Biochemist: The target is the tRNA (N6-threonylcarbamoyladenosine(37)-N6)-methyltransferase TrmO: MKIYSIGIMRSCNQNFQKIEIFEDFSKGLKGIEDSQHLWILYWLHKISRDQRKVLQVHPMGNLTQPKRGVFTTRSPARPNPIGLTKVKLVKKEGNILIVQGLDAFEGSPVLDIKSF

The starting binder is: GREEEIKKEFEKKLEEKYEELLRENSNPTEESAGYTLQFFLIEYEKKVSEEDQEIVKKAYQKKRDKLIKEVKALQ

Modelled complex:
């Protein structure tokens, strides 16, 4: 089973973030401006091999809460560290999407985009 | 004393991790910050004795709660 990135996240400022879609996939953006919101699937590339073995966490890192299985949380540490975030689409400039609400590190590989 | 020195050293390192998070993620959330700090704690605990881990966990929880309030204020 193989998966590959279709783009990369670029930090901008607190209010706006950029998603750069690689040229080979830019035709997939046709009509995307009709969407108000998008689901962004991305790779949490800073998660280590050991962190991918984590199956239970304290929710939001709060030790006063009992541990839960990672599939009941949004913990980045998990067998396949895929991020899933709903963003507002502000505009498209060629192969670049300007969005709001993206909580991701600079350079995070984009895996997929789905309409909301 | 020794316990206070352990707490201060850990809180300094945790705050450094928090500042790194803010530099690398322009729009962090309570969730992303909370999990980032938790995994820093887990890695830090590997470097301290089992006796000192309880001291570190208490310092973590207090400082984590303060830092998460700061993240909320950024939103």
């Amino acid at each position: 089973m193989k998966i590959y990135s279709i783009g990369i996240m670029r930090s901008c400022n607190q209010n706006f973030q950029k998603i750069e879609i690689f040229e080979d996939f830019s035709k997939g953006l046709k009509g995307i401006e009709d969407s108000q919101h998008l689901w962004i699937l991305y790779w949490l590339h800073k998660i280590s091999r050991d962190q991918r073995k984590v199956l239970q966490v304290h929710p939001m890192g709060n030790l006063t809460q009992p541990k839960r299985g990672v599939f009941t949380t949004r913990s980045p540490a998990r067998p396949n560290p895929i991020g899933l975030t709903k963003v507002k689409l502000v505009k498209k400039e060629g192969n670049i999407l300007i969005v709001q609400g993206l909580d991701a590190f600079e350079g995070s590989p984009v895996l997929d985009i789905k309409s909301f | 004393g020794r316990e206070e020195e352990i707490k201060k050293e850990f809180e300094k390192k945790l705050e450094e991790k928090y500042e790194e998070l803010l530099r690398e993620n322009s729009n962090p959330t309570e969730e992303s910050a909370g999990y980032t700090l938790q995994f820093f704690l887990i890695e830090y605990e590997k470097k301290v004795s089992e006796e000192d881990q309880e001291i570190v966990k208490k310092a973590y929880q207090k400082k984590r709660d303060k830092l998460i309030k700061e993240v909320k204020a950024l939103q």

Structural biologist: Every structure and outcome here is computed, and none has been confirmed by experiment.

Biochemist: The first trial is K46R. The binder's Lys46, in helix 2, only grazes target Asp50. What happens?

Structural biologist: Predicted binding is essentially unchanged, so the starting design remains the reference. Arginine forms a salt bridge with target Asp50, but perhaps the pair gains little over being surrounded by water.

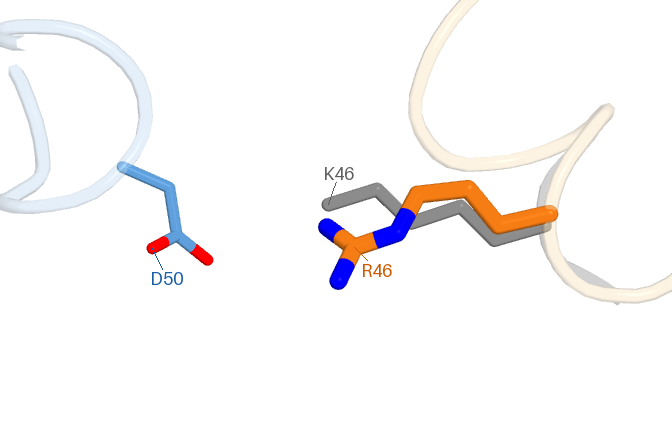
K46R beside target Asp50, with the old side chain gray, the new one orange and target residues blue. Dashes in these pictures mark polar contacts in a single prediction; some don't hold up in repeat predictions, and the text doesn't count them.

Biochemist: Next come N25M and S26M, in the loop after helix 1. Asn25 hydrogen-bonds to target Asp103 and contacts Ala104, while Ser26 bonds to target Asn13's backbone.

Structural biologist: The pair is predicted to strengthen binding and becomes the reference. Met25 lies against target Ala104 and Phe105. Met26 reaches target Ser11, Gln17 and Ala104, pairing backbones with the last. Burying more nonpolar surface probably outweighs several lost hydrogen bonds, though neither change can be credited alone.

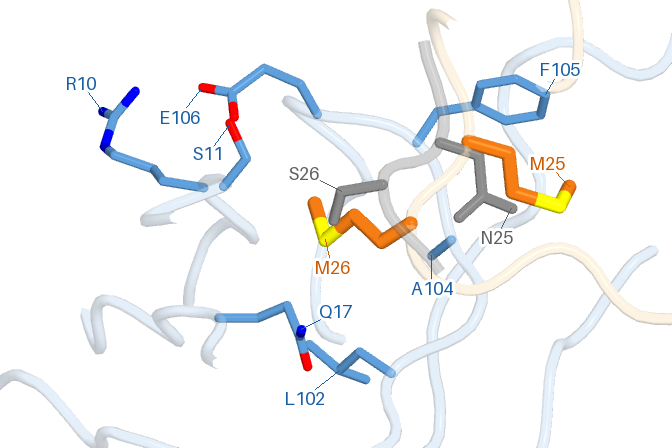
N25M and S26M with target Ser11, Gln17, Ala104 and Phe105.

Biochemist: What about E31Q? Glu31, in helix 2, rests against target Met60 and Arg74.

Structural biologist: It makes no appreciable difference to predicted binding and is set aside. Glutamine keeps only the Arg74 contact, suggesting that the negative charge is dispensable.

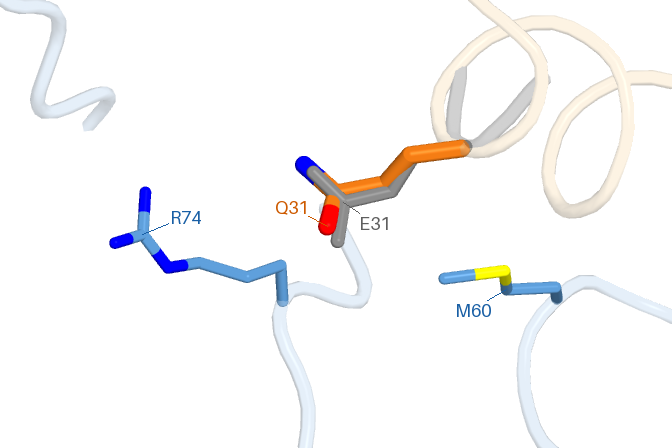
E31Q with target Met60 and Arg74.

Biochemist: Take L21E with Y60H. Leu21, in helix 1, contacts target Phe105. Tyr60, in helix 3, bonds to target Gly61's backbone and leans on Leu63.

Structural biologist: Together they are predicted to weaken binding sharply. Glu21 hardly reaches target Phe105, and His60 keeps the Leu63 contact but loses the hydrogen bond. Either loss could be responsible.

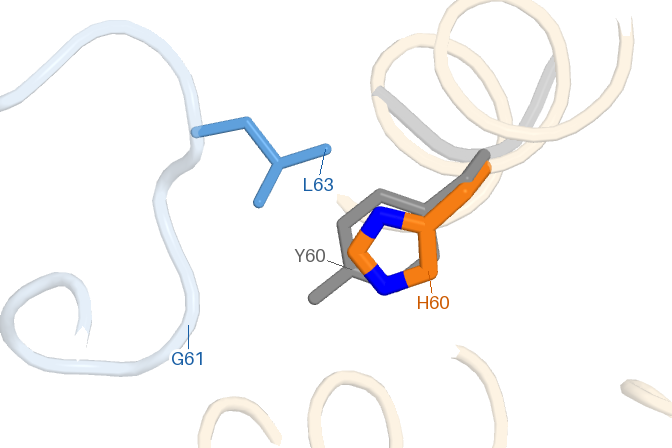
Y60H with target Gly61 and Leu63.

Biochemist: And L21Y with Q38E? Leu21 sits against target Phe105, while Gln38, in helix 2, contacts target His58 and Gly61 and bonds to the His58 backbone.

Structural biologist: The prediction is weaker binding. Tyr21 still meets target Phe105, but Glu38 bonds to the His58 side chain instead. Glutamate cannot donate a hydrogen bond to a backbone carbonyl as glutamine can, which may explain the cost.

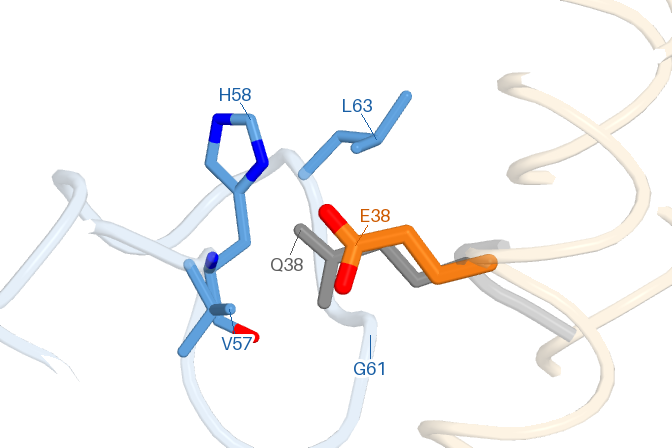
Q38E with target Val57, His58, Gly61 and Leu63.

Biochemist: How does G34N fare? Gly34, in helix 2, just brushes target Met60 and Gly61.

Structural biologist: It is predicted to weaken binding. Asparagine contacts target Met60, but binder Tyr35 loses target Pro59, and binder Asn27 loses its bond to target Leu102's backbone. There may be little room for a side chain here.

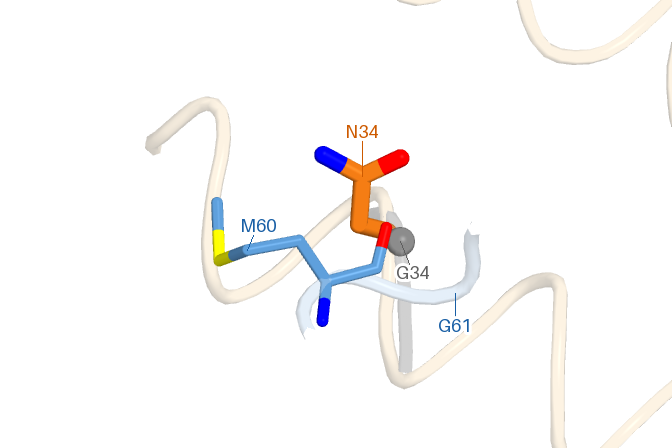
G34N with target Met60 and Gly61.

Biochemist: Now F39L. Phe39, in helix 2, touches target Val54, Val57, Pro76 and Ala77.

Structural biologist: Predicted binding strengthens, making this the reference. Leucine keeps only Ala77, while binder Gln38 gains target Val57 and binder Tyr60 settles against target Gly61. The smaller residue may let its neighbors seat better, although its own contacts don't explain the gain.

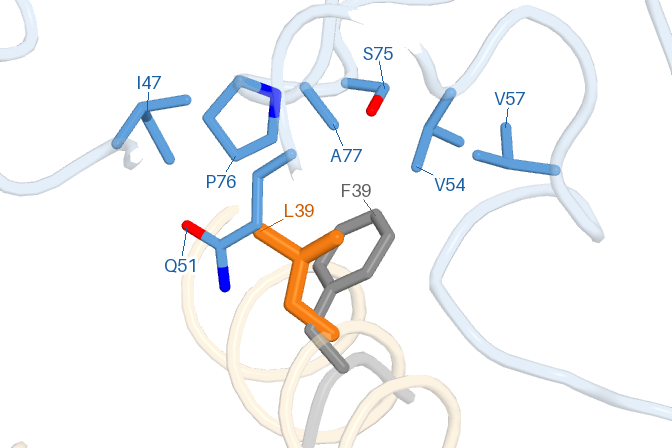
F39L with target Val54, Val57, Pro76 and Ala77.

Biochemist: What does Y35K do? Tyr35, in helix 2, lies among target Val57, Pro59, Met60, Arg74, Ser75 and Pro76, and bonds to the Met60 backbone.

Structural biologist: It is predicted to weaken binding greatly. Lysine bonds to target Arg74's backbone and touches only that residue and Pro76. A thin, charged chain probably cannot replace a broad ring in this largely nonpolar pocket.

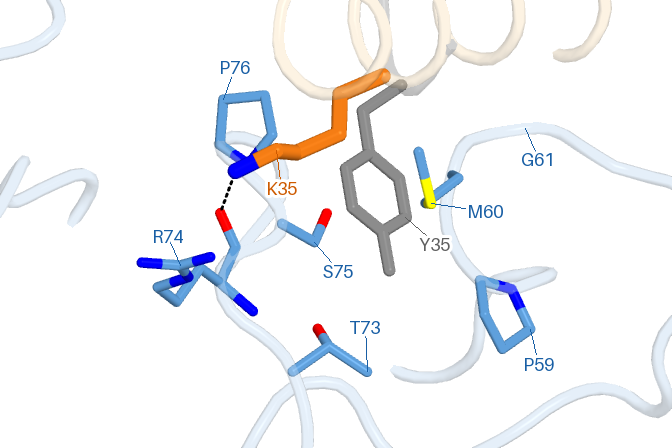
Y35K with target Pro59, Met60, Arg74, Ser75 and Pro76.

Biochemist: Consider N27Q, S32N and E43D. Loop residue Asn27 bonds to target Leu102's backbone. In helix 2, Ser32 has no lasting contact in the reference, and Glu43 skims target Gln51.

Structural biologist: These are predicted to strengthen binding, and all three enter the reference. Gln27 rests on target Gly101, Asn32 grazes target Asp103, and Asp43 hydrogen-bonds to target Gln51. Both loop methionines also gain contacts. The new bond or a snugger loop could account for it.

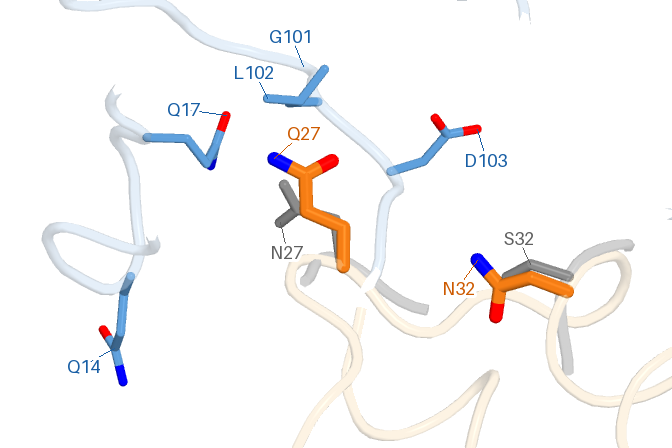
N27Q and S32N with target Gly101, Leu102 and Asp103.

Biochemist: Then M26Q. Met26 now spans target Met9, Arg10, Ser11, Gln17, Leu102 and Ala104, with its backbone bond to Ala104.

Structural biologist: Binding is predicted to weaken. Glutamine offers only a hydrogen bond to target Ser11, and binder Met25 loses contacts too. Methionine's flexible, nonpolar chain seems to hold this loop against the target.

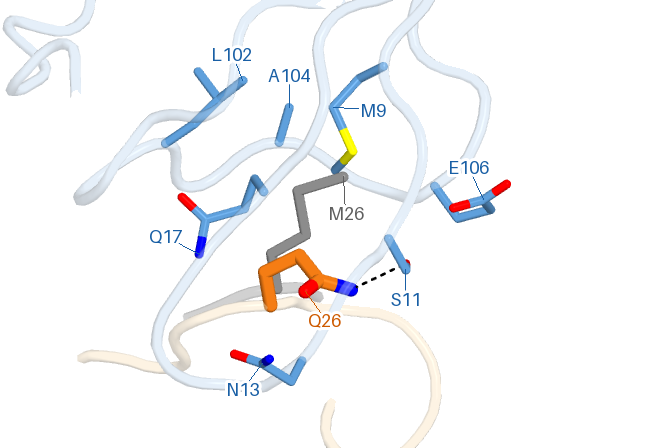
M26Q with target Met9, Ser11, Gln17, Leu102 and Ala104.

Biochemist: What about Q61R, in helix 3? Gln61 bonds to target Asn62 and the Leu63 backbone, and touches Thr64.

Structural biologist: Weaker binding is predicted. Arginine merely lies against target Leu63. Glutamine's amide, which both donates and accepts hydrogen bonds, probably matches this target loop better.

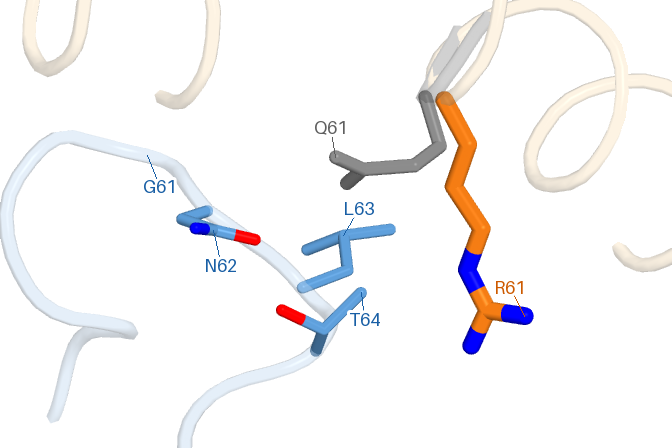
Q61R with target Asn62, Leu63 and Thr64.

Biochemist: And R64T? Arg64, also in helix 3, bonds to the backbones of target Met60 and Gly61 and lies along Gly61 and Asn62.

Structural biologist: That change is predicted to weaken binding. Threonine makes no persistent contact, presumably because it is too short.

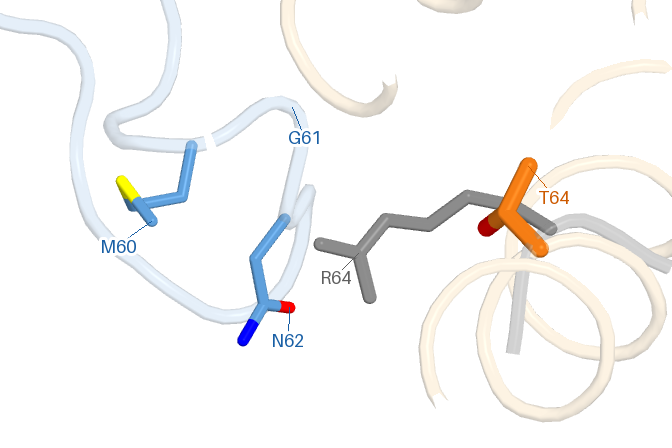
R64T with target Met60, Gly61 and Asn62.

Biochemist: Next are E30Y, L39F and K46R, all in helix 2. Glu30 contacts target Met60, Leu39 touches target Gln51 and Ala77, and Lys46 grazes target Asp50.

Structural biologist: Predicted binding weakens severely. Tyr30 stays on target Met60, Phe39 adds target Val57 and Pro76, and Arg46 bridges to target Asp50, but binder Gln38 loses Val57 and the loop region sheds some contacts. Given the earlier trials, suspicion falls on the restored phenylalanine or the bulky tyrosine, though neither is isolated.

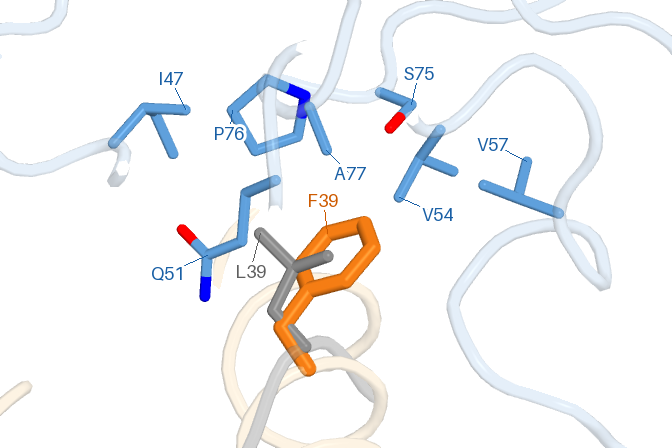
L39F with target Gln51, Val57, Pro76 and Ala77.

Biochemist: How about E24D with E31R? Glu24, ending helix 1, forms a salt bridge with target Lys46, touches Phe105 and pairs backbones with Glu106. Glu31 contacts target Met60 and Arg74.

Structural biologist: Predicted binding holds about level, and the reference stands. Asp24 loses only the salt bridge, while Arg31 brings a like charge close to target Arg74. Charge pairing seems to matter little at either spot.

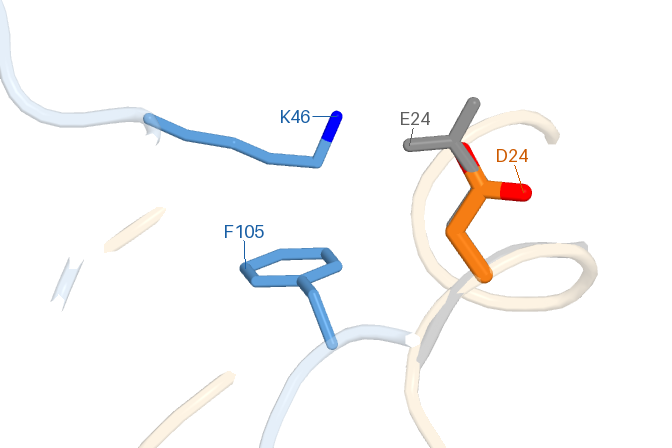
E24D with target Lys46 and Phe105.

Biochemist: Now Y60E. Tyr60 covers target Gly61 and Leu63 and bonds to the Gly61 backbone.

Structural biologist: It is predicted to weaken binding substantially. Glutamate scarcely reaches target Leu63, and binder Gln61 loses both hydrogen bonds. The tyrosine's ring and hydroxyl probably steady this whole patch, which also fits the histidine trial.

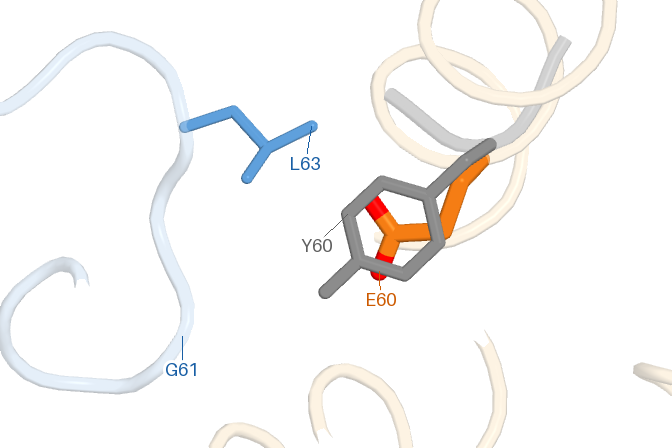
Y60E with target Gly61 and Leu63.

Biochemist: What of E24D, E30L and G34S? Glu24 engages target Lys46, Phe105 and Glu106, Glu30 rests on target Met60, and Gly34 brushes target Met60 and Gly61.

Structural biologist: The combination is predicted to weaken binding. Asp24 keeps only target Phe105, Leu30 nearly loses target Met60, and Ser34 presses against it. Crowding at position 34 would echo the asparagine result, but the other changes may contribute.

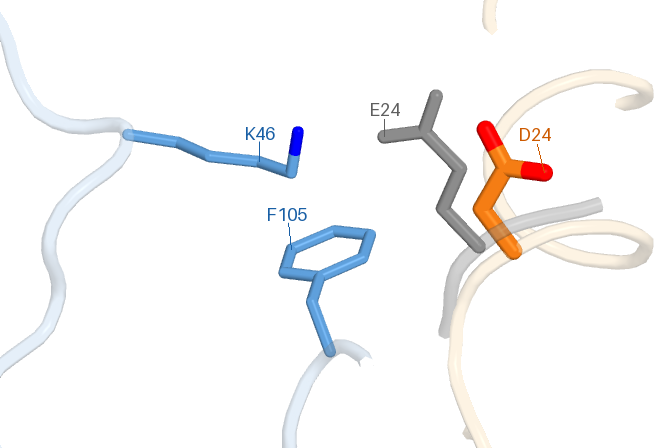
E24D with target Lys46 and Phe105.

Biochemist: And L21Y alone? In the reference, Leu21 now only skims target Phe105.

Structural biologist: Predicted binding barely moves, so leucine stays. Tyrosine restores the contact with target Phe105, apparently to little benefit. That points toward Q38E as the liability in their earlier pairing, although the reference has changed since.

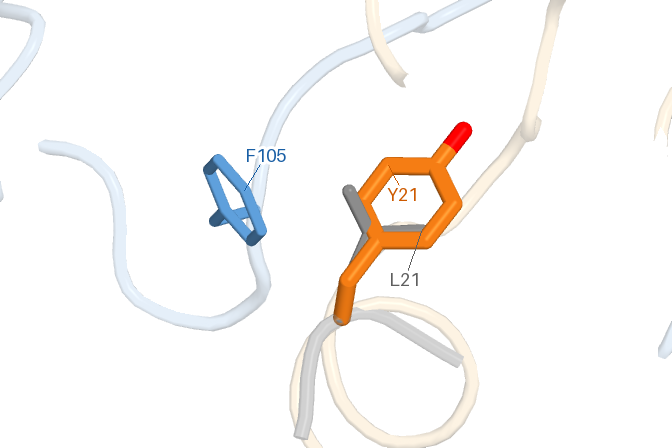
L21Y with target Phe105.

Biochemist: What does R64Q do? Arg64 has its backbone bonds to target Met60 and Gly61, and its contacts with Gly61 and Asn62.

Structural biologist: The change is predicted to weaken binding. Glutamine keeps both hydrogen bonds but no longer lies along the target loop. As with threonine, arginine's length, and perhaps its charge, seems to be missed.

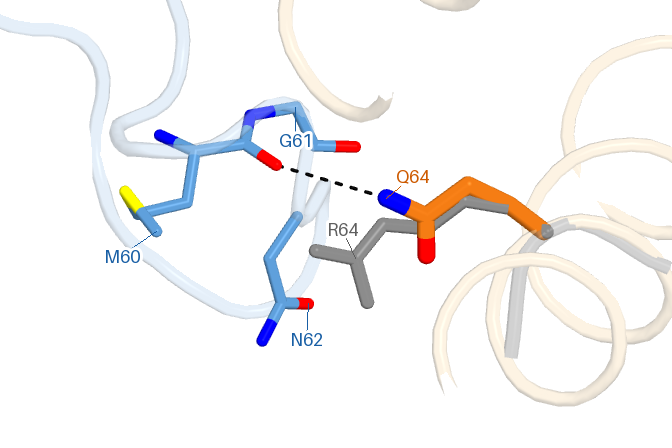
R64Q with target Met60, Gly61 and Asn62.

Biochemist: Which design is best overall?

Structural biologist: The one carrying N25M, S26M, N27Q, S32N, F39L and E43D. Its interface is modelled with confidence, and it is predicted to bind much more strongly than the start.

Its sequence is: GREEEIKKEFEKKLEEKYEELLREMMQPTEENAGYTLQLFLIDYEKKVSEEDQEIVKKAYQKKRDKLIKEVKALQ

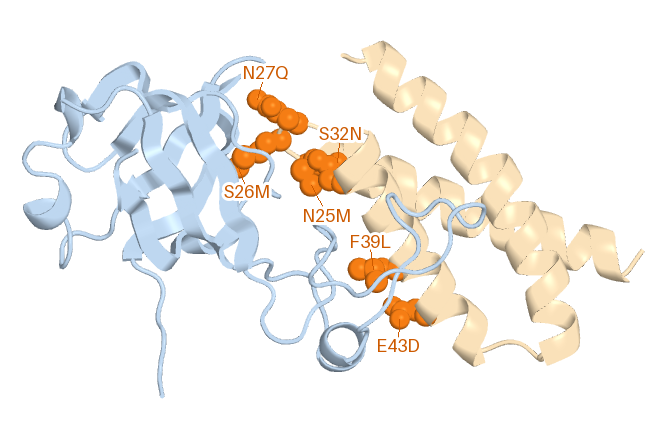
The final complex, with the target pale blue, the binder pale orange and side chains that differ from the start as orange spheres.

Biochemist: So what does this target want from a binder?

Structural biologist: The predictions favor two tyrosine anchors: Tyr35 between target Met60 and Pro76, and Tyr60 against target Gly61 and Leu63. Around them, binder Gln38, Gln61 and Arg64 supply hydrogen bonds to the target loop from His58 to Leu63, largely to its backbone. A second patch, around target Ala104, favors flexible nonpolar residues, especially Met26, with Met25 beside it. Leucine is preferred over phenylalanine at binder position 39, and glycine at 34, while Gln27, Asn32 and Asp43 are supported only as a group.

The predictions argue against charged replacements for either tyrosine, glutamine at 26, arginine at 61, shorter side chains at 64 and probably glutamate at 38. Adjusting charge pairs at binder positions 24, 31 and 46 appears to offer little.